The target is an anti-sigma regulatory factor (Ser/Thr protein kinase) from Streptosporangium saharense.

Target sequence: MAELAFCLPDLPDVRDFAEAHAVQGGMTRERLADFLVAVNEVATNAVTHGHPTAKAVMRIWCVGRTLVVEVHDEGHWDPETPPGETPPAPFATSGMGLWVARMVSSDIRFETGAAGTFITMFFKV

Starting minibinder sequence: MTEEEIEKILRENFGKGYEAAVFAWVELKKQAESPEEKEMISRVFAYLQFEYYDKKLKEEAEKQ

Every structure and outcome described here is a computed prediction, and none has been measured experimentally.

## Variant 1: E39H

The verdict on E39H is sharply reduced predicted binding. In the binder's third helix, E39 lies against the target's R29 and E30. Histidine keeps both contacts and adds a hydrogen bond to the R29 backbone, so the contacts do not explain the loss. Giving up a negative charge near an arginine may matter.

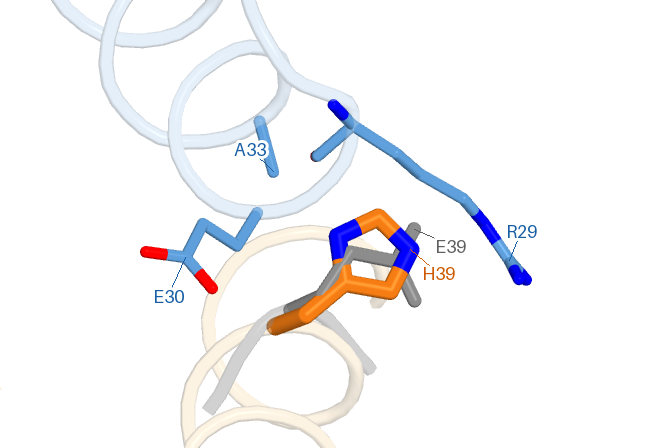
E39H beside target R29, E30 and A33, with the old side chain gray, the new one orange and target residues blue. The close-ups each come from a single predicted structure, whose polar contacts are dashed; the text follows the consensus of the predictions, so the two can differ.

## Variant 2: S42M

Consider S42M, which is predicted to weaken binding greatly. S42, also in helix 3, touches target A33 and hydrogen-bonds to target D34. With methionine, the binder cannot be placed reliably. A long side chain without a hydroxyl probably fits poorly here.

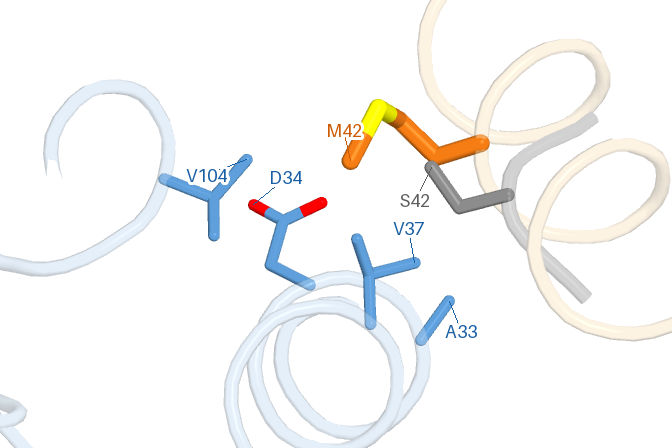
S42M with target A33, D34, V37 and V104.

## Variant 3: E19K and E39H

With E19K and E39H, the modelled complex seems much more loosely bound. In helix 2, position 19 keeps target M96 but loses F91, while H39 touches only target E30. E39H is already costly alone, so the effect of E19K remains unclear. The starting design is still the incumbent, or best so far.

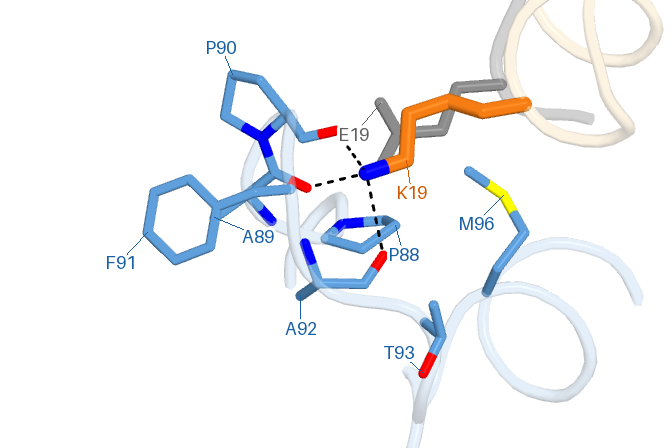
E19K near target F91, T93 and M96.

## Variant 4: F45N and L57Q

The verdict on F45N with L57Q is improved predicted binding. Both sit in helix 3. F45 rests against target V37, which asparagine only grazes. Position 57 loses target T48, keeps L8 and gains a hydrogen bond to the L8 backbone.

Meanwhile, binder A46 reaches target A33, and binder F50 reaches target L36 and V37, suggesting that the helix settles differently. This variant cannot separate the two substitutions, and both enter the new incumbent.

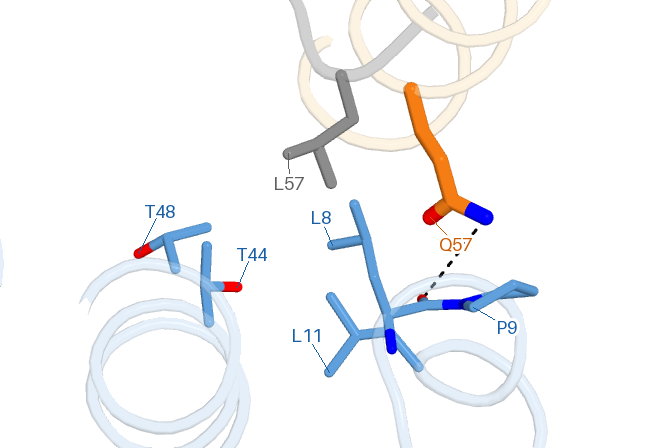
L57Q with target L8, P9, L11, T44 and T48.

## Variant 5: W25M

Consider W25M, which is expected to worsen binding severely. From helix 2, W25 covers a hydrophobic patch formed by target V37, V100, M103 and V104. The methionine variant has no dependable binding orientation. A slender, flexible chain probably cannot replace the broad indole ring.

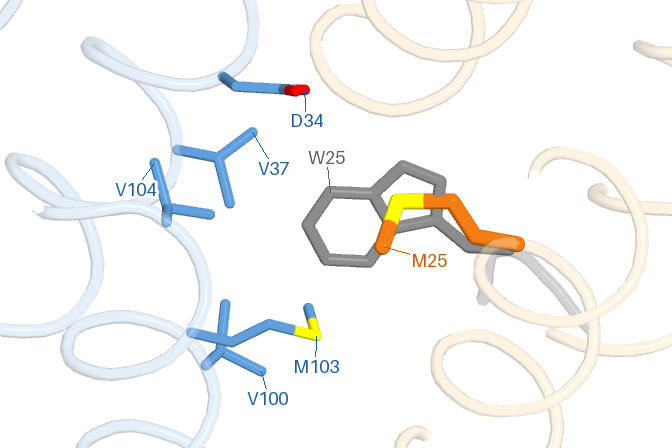
W25M laid onto the earlier design's pose, with target V37, V100, M103 and V104.

## Variant 6: Q57L

With Q57L, the modelled complex seems more tightly bound. The restored leucine gives up glutamine's backbone hydrogen bond but touches target L8, P9 and P12, a nonpolar surface that plausibly prefers a hydrocarbon partner.

This becomes the incumbent. It differs from the starting design only by F45N, so the earlier gain can now be credited to that substitution.

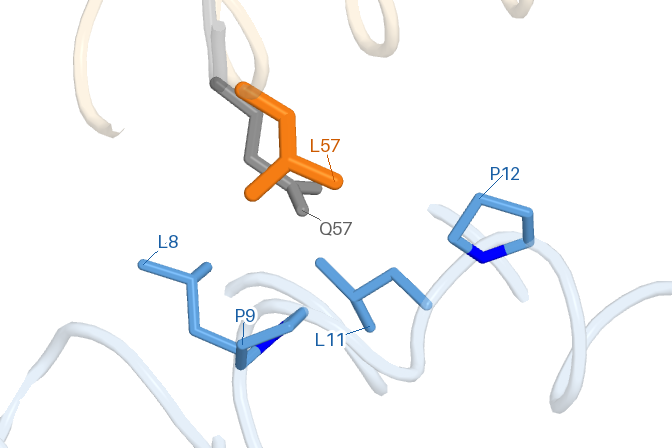
Q57L with target L8, P9, L11 and P12.

## Variant 7: E39K

The verdict on E39K is reduced predicted binding. The incumbent's E39 touches target E30, whereas lysine finds no lasting partner. A positive charge might look attractive beside E30, but target R29 is also close and may repel it.

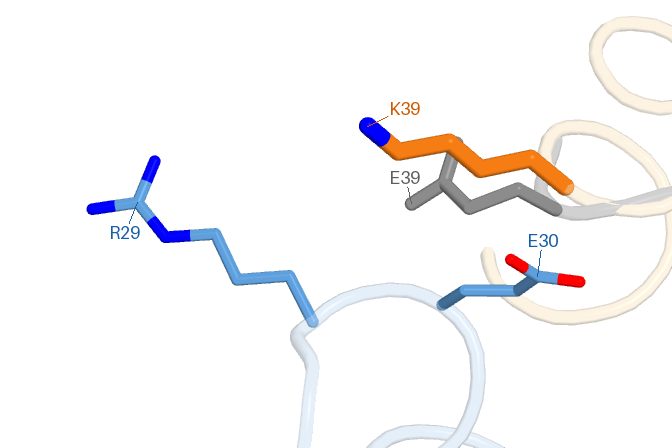
E39K near target R29 and E30.

## Variant 8: E39R

Consider E39R, which tends to worsen binding in the prediction. Arginine keeps the contact with target E30 and adds a salt bridge to it, while binder L57 shifts from target P9 to L11. Histidine, lysine and arginine have now all fallen short of glutamate, which suggests that keeping an acid near target R29 matters more than pairing with E30.

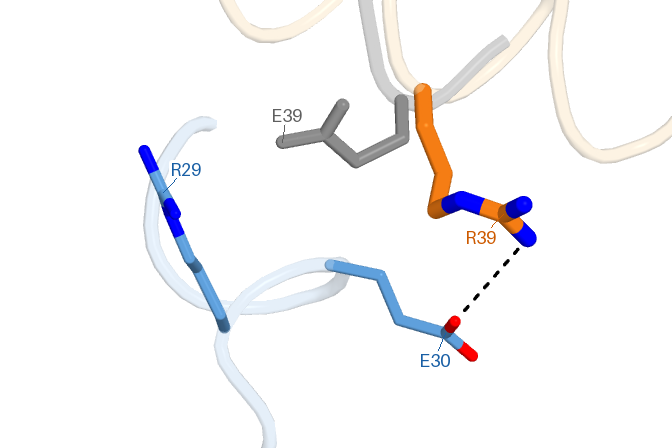
E39R near target R29 and E30.

## Variant 9: Y53A

With Y53A, the modelled complex seems more loosely bound. In helix 3, Y53 lies against target N40, E41 and T44 and hydrogen-bonds to E41. Alanine merely brushes target R15 and N40. Binder F23 gains a contact with target M96, but that apparently cannot replace the ring and its hydroxyl.

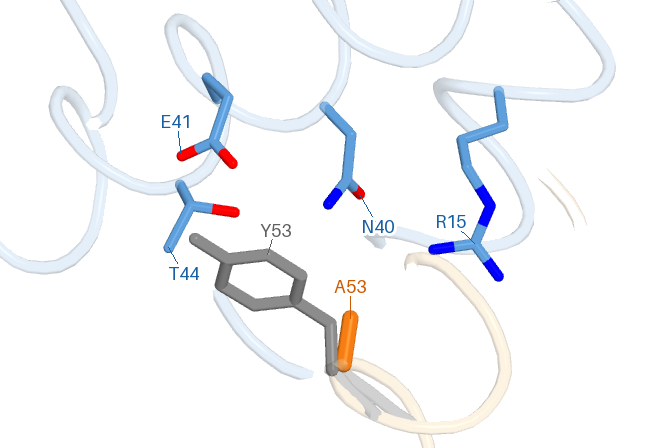
Y53A with target R15, N40, E41 and T44.

## Variant 10: K29R

The verdict on K29R is reduced predicted binding. Both lysine and arginine form a salt bridge from helix 2 to target D34. Binder L57 loses target P9, but the local contacts offer no explanation. Conserving a charge does not guarantee an equivalent fit.

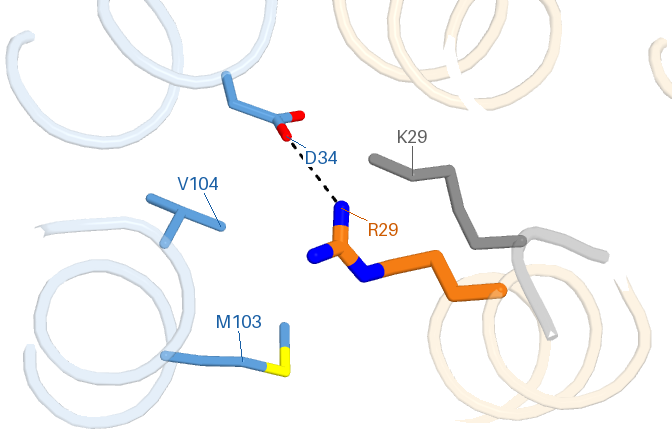
K29R with target D34, M103 and V104.

## Variant 11: A61L

Consider A61L, which is predicted to improve binding. Near the end of helix 3, alanine makes no consistent contact with the target. Leucine reaches target L8 and P9, although binder L57 lets go of P9. The gain probably comes from extending hydrophobic coverage by one helical turn. A61L joins F45N in the incumbent.

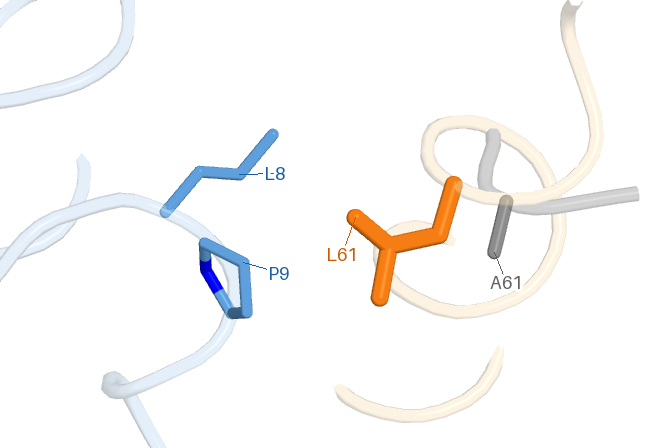
A61L with target L8 and P9.

## Variant 12: A46D and E60D

With A46D and E60D, the modelled complex seems far more loosely bound. In the incumbent's helix 3, A46 sits against target A33, while E60 only skims target L8. The variant cannot be positioned with any certainty. A charge pressed against a nonpolar surface makes A46D the likelier cause, but neither substitution is tested alone.

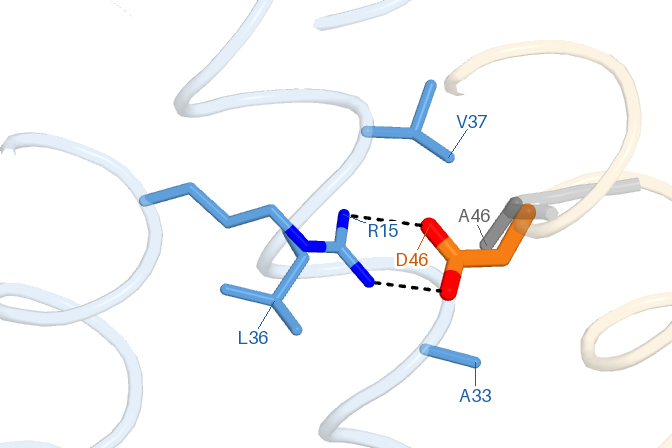
A46D with target R15, A33, L36 and V37.

## Variant 13: Y18T

The verdict on Y18T is greatly reduced predicted binding. From helix 2, Y18 hydrogen-bonds to target E41 and leans on target M96. Threonine holds neither, presumably because it is too short despite its hydroxyl. The effect spreads to helix 3, where Q49 loses target V37 and Y53 loses target T44.

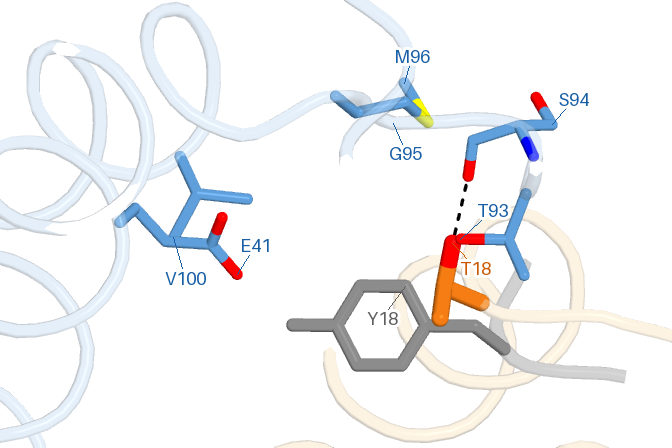
Y18T with target E41, G95, M96 and V100.

## Variant 14: W25M and K29R

Consider W25M with K29R, a pair expected to worsen binding markedly. R29 of the binder preserves the salt bridge to target D34, but M25 touches only M103 of the target patch that tryptophan spans. Each substitution is unfavorable alone in an earlier incumbent, and combining them brings no rescue.

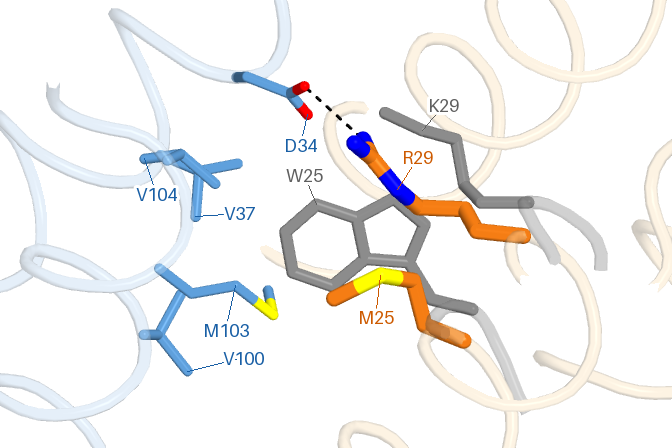
W25M and K29R with target D34, V37, V100, M103 and V104.

## Variant 15: F50Y

With F50Y, the modelled complex seems much more loosely bound. In helix 3, F50 nestles among target R15, L36, V37 and N40. Tyrosine loses V37, as does binder W25, and new hydrogen bonds from binder Q49 to target N40 and the V37 backbone do not compensate. The added hydroxyl may disturb a close fit.

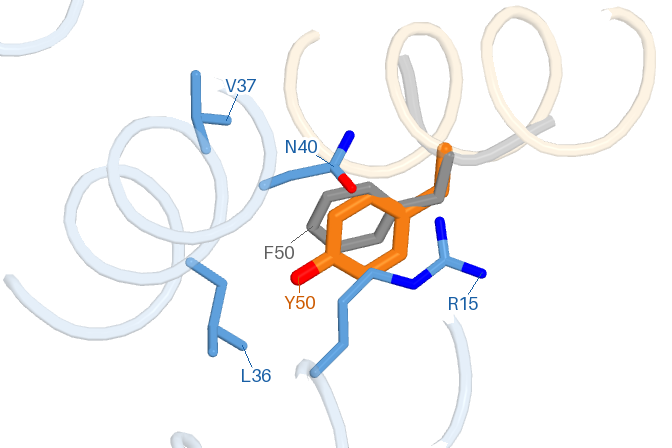
F50Y with target R15, L36, V37 and N40.

## Variant 16: F50I

The verdict on F50I is reduced predicted binding, though less severely than with tyrosine. Isoleucine retains only target R15. Again, binder Q49 gains its hydrogen bonds and binder W25 loses target V37. Together, these variants suggest that the site favors phenylalanine's shape and that hydrophobicity alone is insufficient.

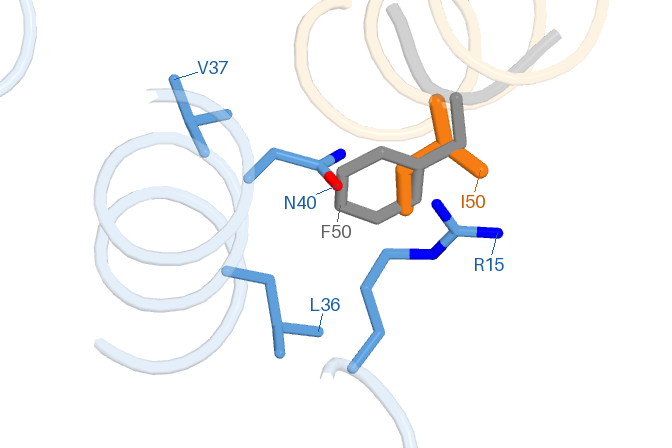
F50I with target R15, L36, V37 and N40.

## Variant 17: L61F

Consider L61F, which tends to weaken binding in the model. Leucine touches target L8 and P9, but phenylalanine keeps only P9, which binder L57 also regains. Since leucine outperforms both alanine and phenylalanine, an intermediate size probably fits best.

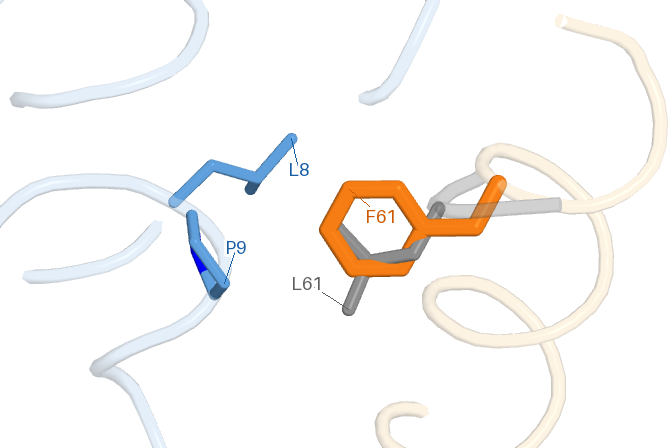
L61F with target L8 and P9.

## The resulting design

The best design carries F45N and A61L. It is predicted to bind far better than the starting design, and its interface is modelled with confidence.

Final sequence: MTEEEIEKILRENFGKGYEAAVFAWVELKKQAESPEEKEMISRVNAYLQFEYYDKKLKEELEKQ

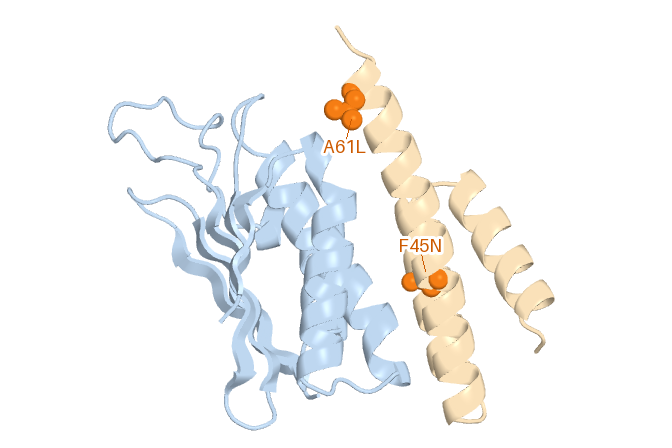
The final complex, with the target pale blue, the binder pale orange and the side chains changed from the start as orange spheres.

## What this target wants

The predictions favor four aromatic anchors on binder helices 2 and 3. W25 covers the target's V37, V100, M103 and V104, and F50 fits among its R15, L36, V37 and N40. Y18 and Y53 both hydrogen-bond to target E41. Leucines at binder positions 57 and 61 extend the interface over target L8, P9 and P12.

Among polar contacts, the predictions favor binder K29 and S42 facing target D34, and binder E39, which forms a salt bridge with target R29 in the final model. Binder position 45 does better with asparagine than phenylalanine, and position 46 is probably best left small and nonpolar.

The predictions argue against shrinking the binder's aromatic anchors, adding a hydroxyl at 50, placing methionine at 42 or an aromatic ring at 61, and using basic residues at 39. An extra hydrogen bond or salt bridge is no assurance of better predicted binding, especially when it comes at the cost of hydrophobic fit.